The target is a cupin domain-containing protein from Mycobacteriaceae, or possibly one domain of it.

Target sequence: MLLAGPASATPGTGVQVETLSKNTVNGVDYIVTQITVAPGGGTGWHYHPGEVFGFIKEGTMTHYGPNCLVDDVFATGVPVKEGVGPGFVHNGRNEGSTPLVMEVVYINPVGTPLSVEVPEPENCTIP

Starting nanobody, numbered sequentially along the chain: EVQLVESGGGVVQPGGSLRLSCVASRIIFDFSFFAWYRQTPGNQRDWLATIFGPDIKYYADSVKGRFTVSRDNAKNTVYLQMNSLRPEDTALYYCRDFFYDYWGQGTLVTVSS

All structures and binding changes here are computed predictions, and none has been measured.

The predicted effect of Phe33→His + Phe52→Tyr + Arg96→Leu + Asp101→Thr on binding is strongly negative. In the starting design, our baseline, Phe33 of CDR1 lies against the target's Phe53, Gly54 and Phe55, and Phe52 of CDR2 covers its Val32, Phe55 and Val105. In CDR3, Asp101 touches the target's Lys81 and Arg96 grazes it. The variant cannot be placed reliably, but adding polar groups over a hydrophobic surface is a plausible cost.

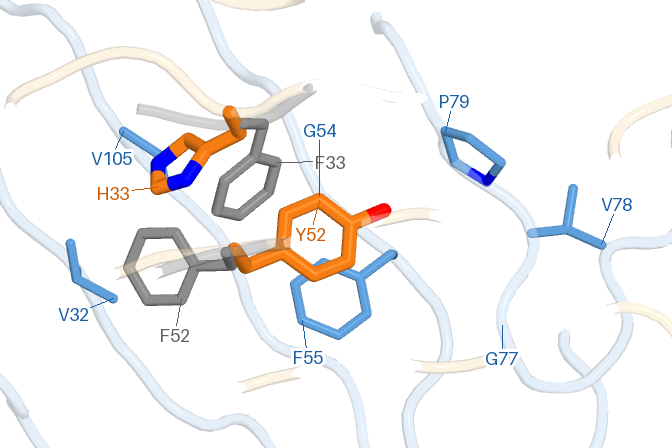
Phe52→Tyr + Phe33→His overlaid on the baseline pose near the target's Val32, Phe55 and Val105, with old side chains gray, new ones orange and target residues blue. Dashes in these pictures mark polar contacts in a single prediction; the description keeps to bonds found in a majority of the models.

When you put Thr50→Phe + Ile56→Met into the binder, predicted affinity falls. In the baseline's CDR2, Thr50 hydrogen-bonds to the backbone of the target's Gly77, and Ile56 rests on the target's Phe55. No dependable pose emerges, though phenylalanine has no hydroxyl with which to keep that bond.

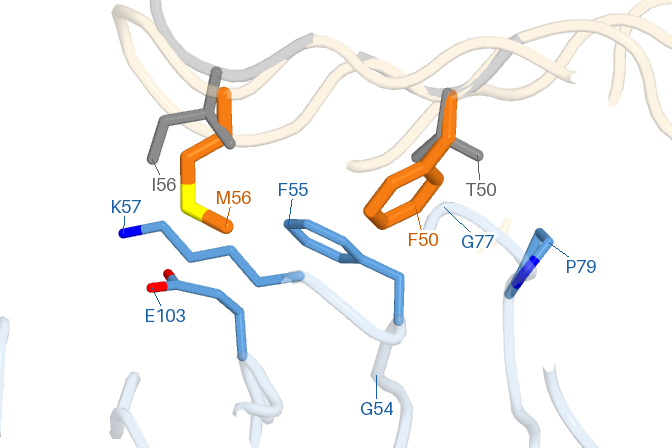
Ile56→Met + Thr50→Phe overlaid on the baseline pose near the target's Phe55 and Gly77.

The binder with Tyr58→Arg + Phe99→Trp should bind less avidly than the baseline. Tyr58 in CDR2 spans the target's Phe55, Lys57 and Gly77, while Phe99 in CDR3 meets its Val105 and Ile107. The variant's placement is uncertain, so contacts cannot tell us which mutation is responsible.

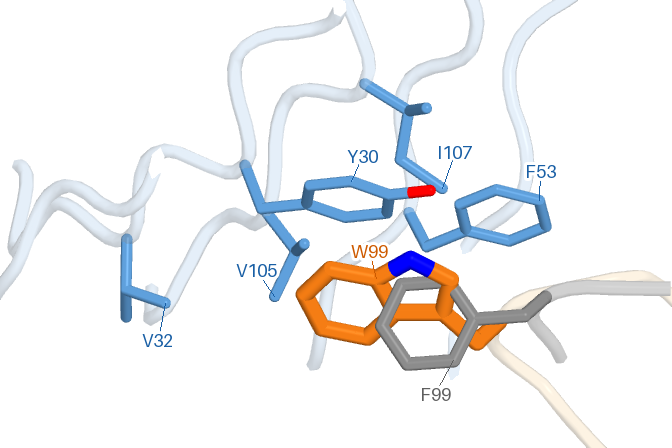
Phe99→Trp overlaid on the baseline pose near the target's Val105 and Ile107.

Tyr58→Val + Phe98→Leu has a large negative effect on computed binding. Both mutations shrink aromatic side chains, including the CDR3 ring that sits against the target's Phe53 and Pro79. Lost surface contact may matter, but there is no trustworthy pose to check.

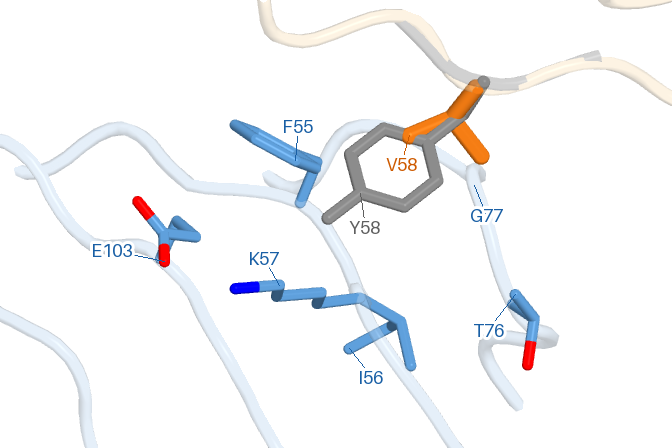
Tyr58→Val overlaid on the baseline pose near the target's Phe55, Lys57 and Gly77.

With Phe33→Leu + Phe99→Arg in the binder, predicted affinity rises sharply. Leu33 keeps the target's Phe53 and Gly54 and trades Phe55 for Pro79. Arg99 gives up the target's Val105, retains Ile107, adds Phe53 and hydrogen-bonds to Tyr30. Arginine may suit this spot because its long stem can lie on hydrophobic residues while its tip finds a polar partner. The binder's Tyr58 also gains a hydrogen bond to the backbone of the target's Lys57, and the backbone of the binder's Phe98 gains one to the target's Lys81. The two mutations share the credit, and this variant becomes the baseline.

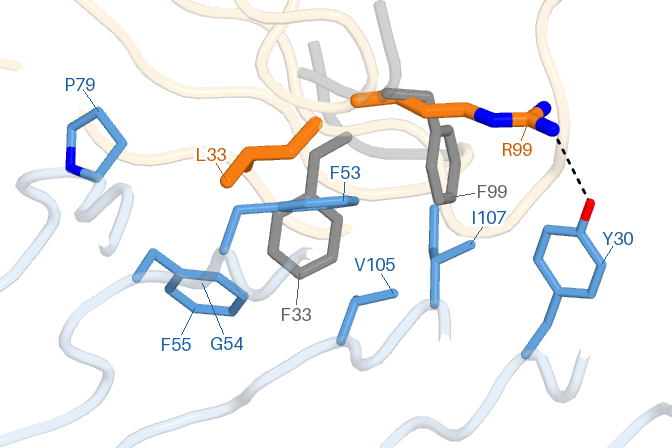
Phe99→Arg + Phe33→Leu among the target's Tyr30, Phe53, Gly54, Pro79 and Ile107.

The binder with Thr50→Tyr + Ile56→Trp is expected to bind far less avidly than the baseline. Tyr50 touches the target's Phe55 but loses the bond to Gly77, and Trp56 leaves that Phe55 for Leu20 and Val32. The binder's Tyr58 loses its backbone hydrogen-bond partner too. Arg99 gains a salt bridge to the target's Glu51, but the new contacts apparently cannot replace the old ones.

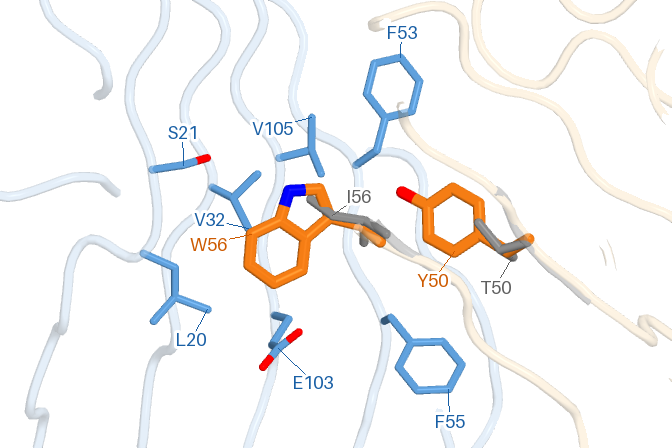
Thr50→Tyr + Ile56→Trp near the target's Leu20, Val32 and Phe55, with the baseline binder overlaid on the new pose.

The modelled effect of Leu33→Arg + Tyr58→Gln is strongly negative. Leu33 sits against the target's Phe53, Gly54 and Pro79, where a charge is probably hard to accommodate, and glutamine removes the ring lying along its Phe55, Thr76 and Gly77. The pose is too uncertain to confirm either explanation.

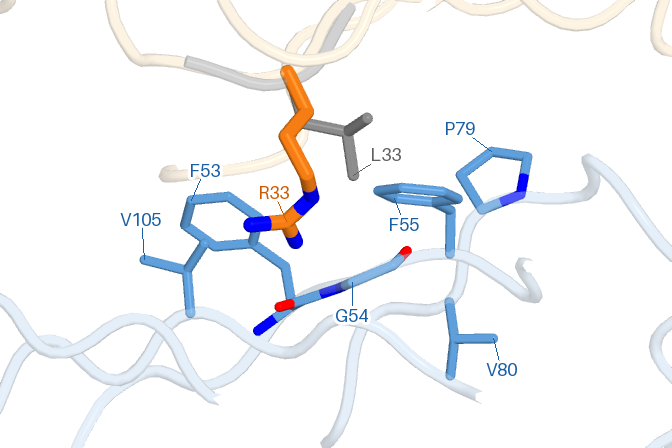
Leu33→Arg overlaid on the baseline pose near the target's Phe53, Gly54 and Pro79.

When you introduce Phe31→Tyr + Tyr58→Asp + Phe98→Leu + Asp101→Gly, predicted affinity drops steeply. The binder shifts on the target. Tyr31 in CDR1 keeps the target's Tyr30 and adds a hydrogen bond to Asn23. Asp58 forms a salt bridge with the target's Lys57 but also approaches its like-charged Glu103. Leu98 retains only the target's Pro79, Gly101 has no steady partner, and the framework residue Trp47 slips off the target's Val78 and Pro79.

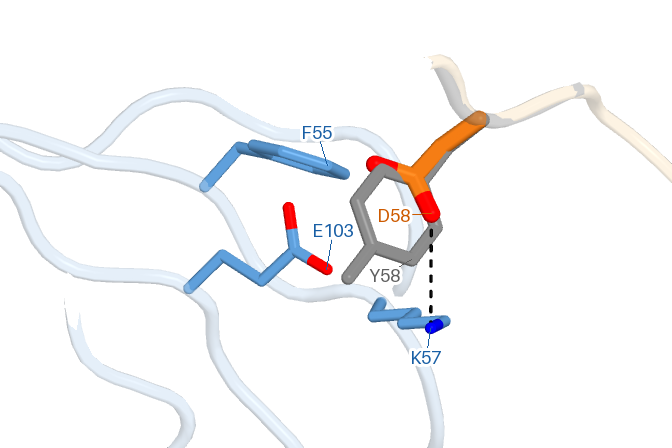
Tyr58→Asp beside the target's Phe55, Lys57 and Glu103, with the baseline binder overlaid on the new pose.

The binder with Phe31→Leu + Thr50→Arg + Phe52→Trp + Ile56→Phe should bind much less avidly than the baseline. Leu31 adds the target's Val25, Arg50 pairs with its Glu103, Trp52 spreads from Phe53 to Val105, and Phe56 reaches Leu20 and Val32. However, the pose moves, the bond to the target's Gly77 disappears, and the binder's Trp47 again loses its usual partners. Enlarging three CDR2 side chains may push the binder out of register.

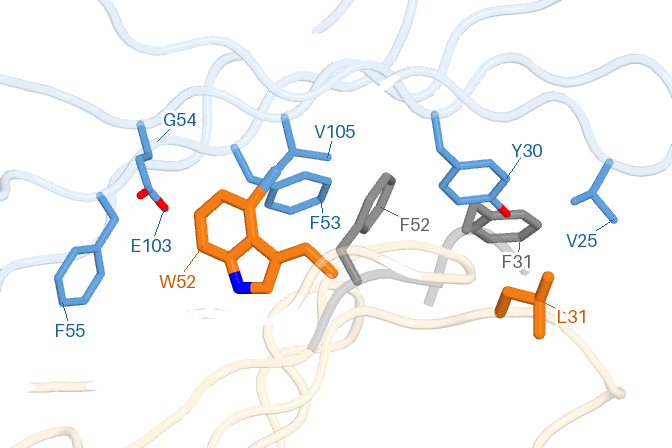
Phe52→Trp + Phe31→Leu near the target's Tyr30, Phe55 and Val105, with the baseline binder overlaid on the new pose.

The effect of Phe31→Trp + Thr50→Ser + Tyr58→His + Phe98→Leu on predicted binding is strongly negative. In a displaced pose, Trp31 reaches beyond the target's Tyr30 to Asn23, Val32 and Val105, and His58 hydrogen-bonds to its Glu103 instead of the Lys57 backbone. Ser50 has no stable contact, and Leu98 only brushes the target's Phe53 and Lys81. The gains seem not to pay for these losses.

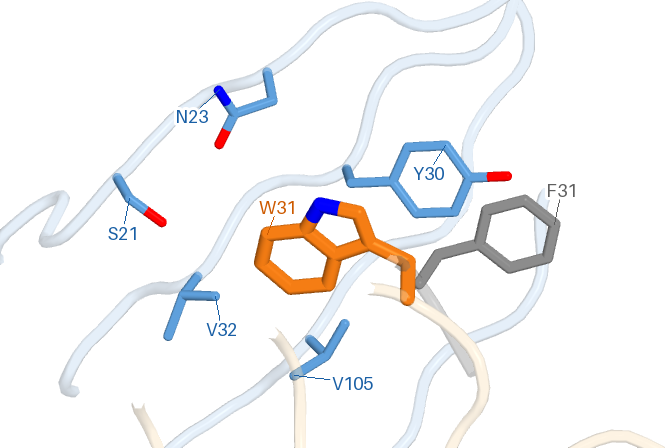
Phe31→Trp near the target's Asn23, Tyr30, Val32 and Val105, with the baseline binder overlaid on the new pose.

Put Leu33→Tyr + Thr50→Ser into the binder, and computed affinity falls a long way. The pose changes, and Tyr33 keeps the target's Phe53 but loses Gly54 and Pro79. Ser50 merely skims the target's Phe55 and makes no bond to Gly77. Serine still has a hydroxyl, so threonine's methyl group may help orient that bond, although Tyr33 could equally have displaced it.

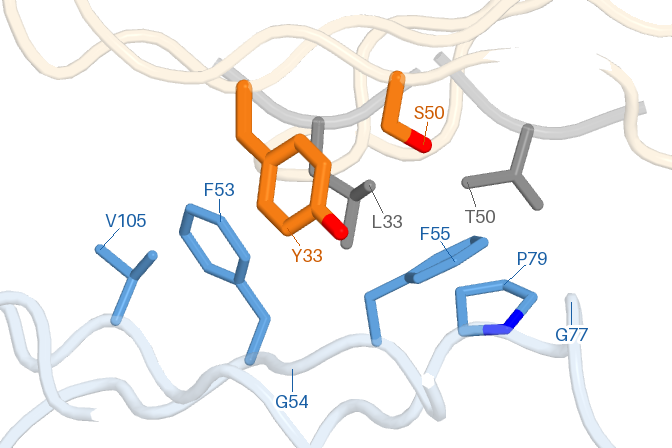
Leu33→Tyr + Thr50→Ser near the target's Phe53, Gly54, Phe55 and Gly77.

The binder with Phe31→Leu + Ile56→His + Tyr58→Thr + Phe98→Val should bind about as avidly as the baseline. Leu31 keeps the target's Tyr30 and adds Val32, while His56 stays on its Phe55. Thr58 retains only the target's Gly77, and Val98 only its Pro79. The binder's Arg99 swaps its bond to the target's Tyr30 for a salt bridge with Glu51, perhaps offsetting the losses. Rings at binder positions 31, 58 and 98 thus appear dispensable in this combination. The baseline stays unchanged.

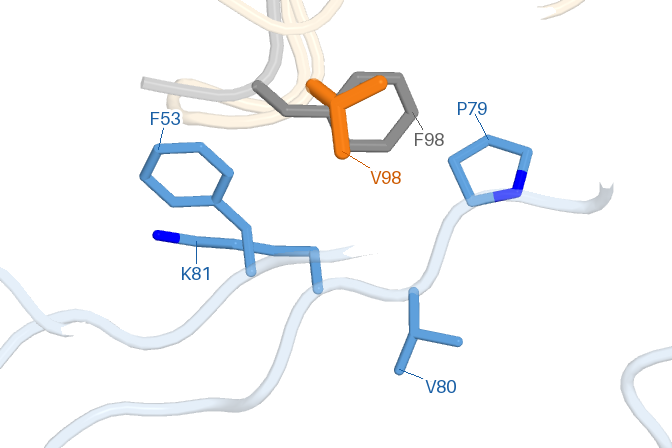
Phe98→Val beside the target's Phe53, Pro79 and Lys81.

Leu33→Val + Phe52→Tyr + Tyr58→Phe + Phe98→Lys has a strongly negative predicted effect. No reliable complex emerges, so we can only reason from the baseline. Valine shortens the reach toward the target's Gly54, Tyr52 brings a hydroxyl to its Phe55 and Val105, Phe58 cannot offer one to its Lys57 backbone, and Lys98 puts a positive charge near its Lys81.

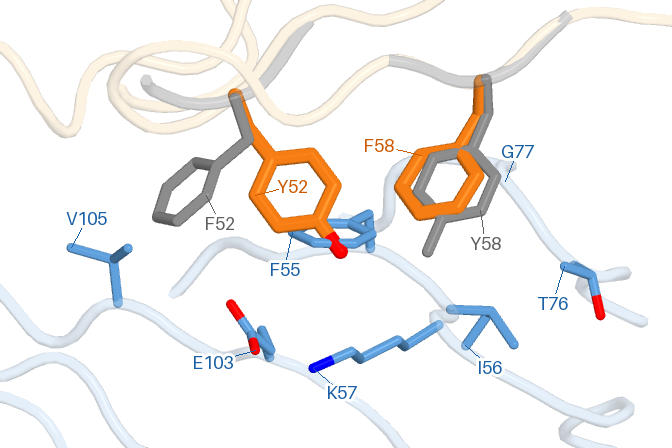
Tyr58→Phe + Phe52→Tyr overlaid on the baseline pose near the target's Phe55, Lys57 and Val105.

When you put Phe31→Met + Ala35→Val + Ile56→Leu + Asp101→Gln into the binder, expected affinity falls sharply. Met31 moves from the target's Tyr30 to Val32, and Leu56 leaves its Phe55 and scarcely reaches Glu103. Val35 in CDR1 meets the target's Pro79 more fully than alanine does, and Gln101 stays on its Lys81. The binder's Arg99 loses its bond to the target's Tyr30. These modest changes do not readily explain so large a drop.

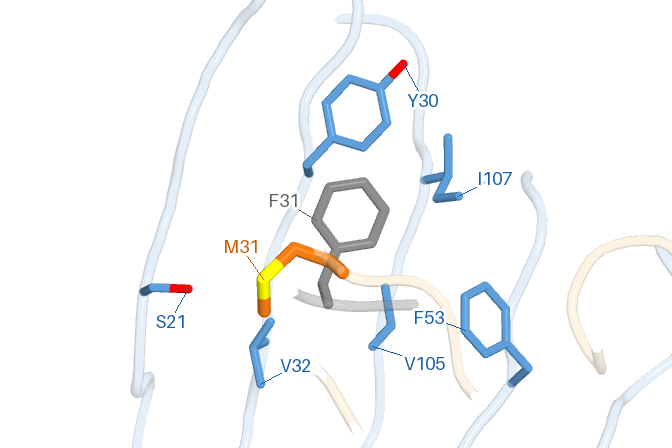
Phe31→Met near the target's Tyr30 and Val32.

The binder with Asp30→Arg + Phe98→Leu is predicted to bind far less avidly than the baseline. Binder position 30, in CDR1, has no steady contact before or after. Leu98 keeps the target's Pro79 but loses Phe53 and Lys81, the pose shifts, and the binder's Thr50 loses its hydrogen bond. Leucine is the likelier cause, though an indirect effect of the charge reversal remains possible.

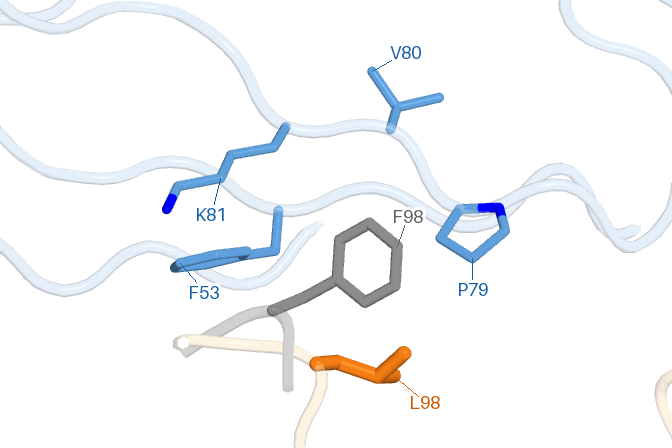
Phe98→Leu beside the target's Phe53, Pro79 and Lys81.

The computed effect of Tyr58→Phe + Phe98→Leu is strongly negative. Phe58 loses the bond to the target's Lys57 backbone and moves toward its Glu103 and Val105. Leu98 makes only glancing contacts, and the displaced binder loses the bond to the target's Gly77. Every variant carrying Leu98 has fared poorly while the one with Val98 held steady, suggesting that shape matters more than size here.

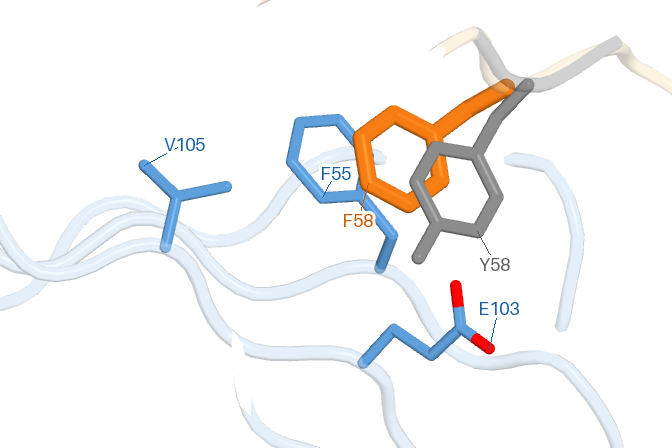
Tyr58→Phe near the target's Phe55, Glu103 and Val105, with the baseline binder overlaid on the new pose.

With Phe31→Leu + Leu33→His + Phe52→Tyr + Tyr58→Asp, predicted affinity drops steeply. The variant has no convincing pose. Leu31 was tolerated in another combination, so suspicion falls more on the other three, which bring polar or charged groups to the surface around the target's Phe53 and Phe55.

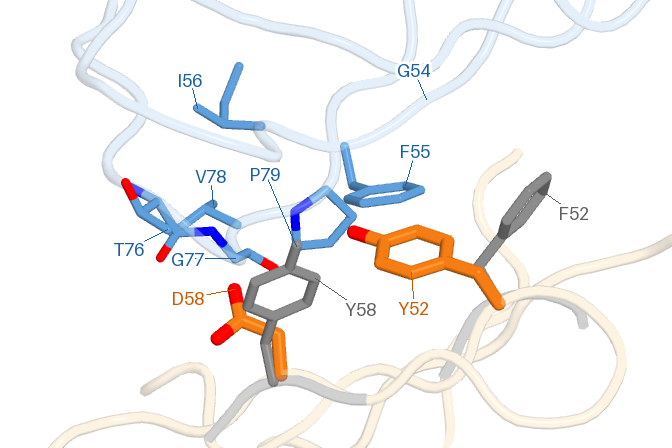
Tyr58→Asp + Phe52→Tyr overlaid on the baseline pose near the target's Phe55, Gly77 and Val105.

The binder with Leu33→Ile + Tyr58→Arg + Phe98→Ile + Tyr100→His should bind more avidly than the baseline. Ile33 keeps the target's Phe53 and Gly54, and Ile98 keeps its Phe53 and Pro79. Like valine, isoleucine branches close to the backbone, which may fit position 98 better than leucine does. Arg58 preserves tyrosine's contacts with the target's Phe55 and Gly77 and its bond to the Lys57 backbone. Position 100 in CDR3 has no steady contact either way.

The binder's Arg99 exchanges its bond to the target's Tyr30 for a salt bridge with Glu51, and the binder's Asp101 leaves the target's Lys81. No single mutation can take the credit. Arg58 also appeared in an earlier predicted loss, so its company seems to matter. This variant becomes the baseline.

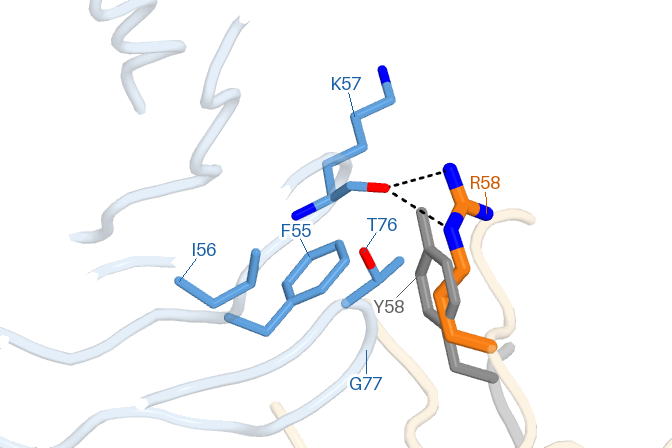
Tyr58→Arg beside the target's Phe55, Lys57 and Gly77.

The predicted effect of Ile98→Thr + Arg99→Ser is strongly negative. Threonine keeps the branching but brings a hydroxyl to the target's Phe53 and Pro79. Serine cannot form the salt bridge with the target's Glu51 and is probably too short to cover its Phe53 and Ile107. Without a credible pose, these explanations remain inferences.

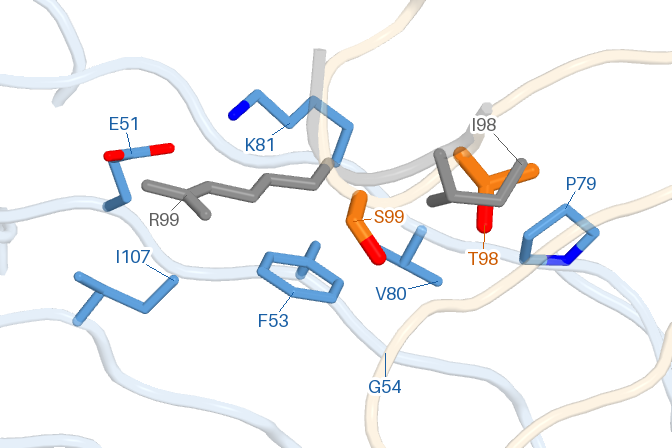
Arg99→Ser + Ile98→Thr overlaid on the baseline pose near the target's Glu51, Phe53, Pro79 and Ile107.

The best design overall carries Phe33→Ile + Tyr58→Arg + Phe98→Ile + Phe99→Arg + Tyr100→His. Its interface is modelled with confidence, and it is predicted to bind far better than the starting nanobody.

Final sequence: EVQLVESGGGVVQPGGSLRLSCVASRIIFDFSIFAWYRQTPGNQRDWLATIFGPDIKRYADSVKGRFTVSRDNAKNTVYLQMNSLRPEDTALYYCRDIRHDYWGQGTLVTVSS

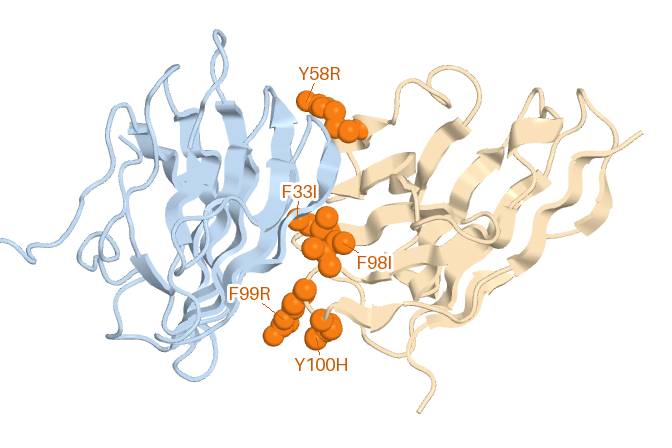
The whole final complex, with the target pale blue, the binder pale orange and side chains that differ from the start shown as orange spheres.

The predictions favor a binder that covers the hydrophobic strand surface around the target's Phe53, Phe55 and Pro79 with well-fitted nonpolar side chains. That means isoleucine or leucine at binder position 33 and isoleucine at 98, where phenylalanine and valine are also tolerated. The binder's Phe52 and Ile56 cover the target's Phe55, its Trp47 lies on the target's Gly77 and Val78, and its Phe31 meets the target's Tyr30, Val105 and Ile107.

Polar contacts are favored at particular points: binder Thr50 to the target's Gly77 backbone, binder Arg58 or Tyr58 to its Lys57 backbone, and binder Arg99 to its Glu51, with the arginine stem along the target's Phe53 and Ile107.

The predictions disfavor replacing the binder's Thr50 or Phe52, putting large aromatics at 56 or aspartate at 58, using leucine at 98, and placing polar or charged side chains at 33 or 98. All these mutations came in combinations, so each warning is provisional. Above all, they disfavor extra contacts that come at the price of a shifted pose.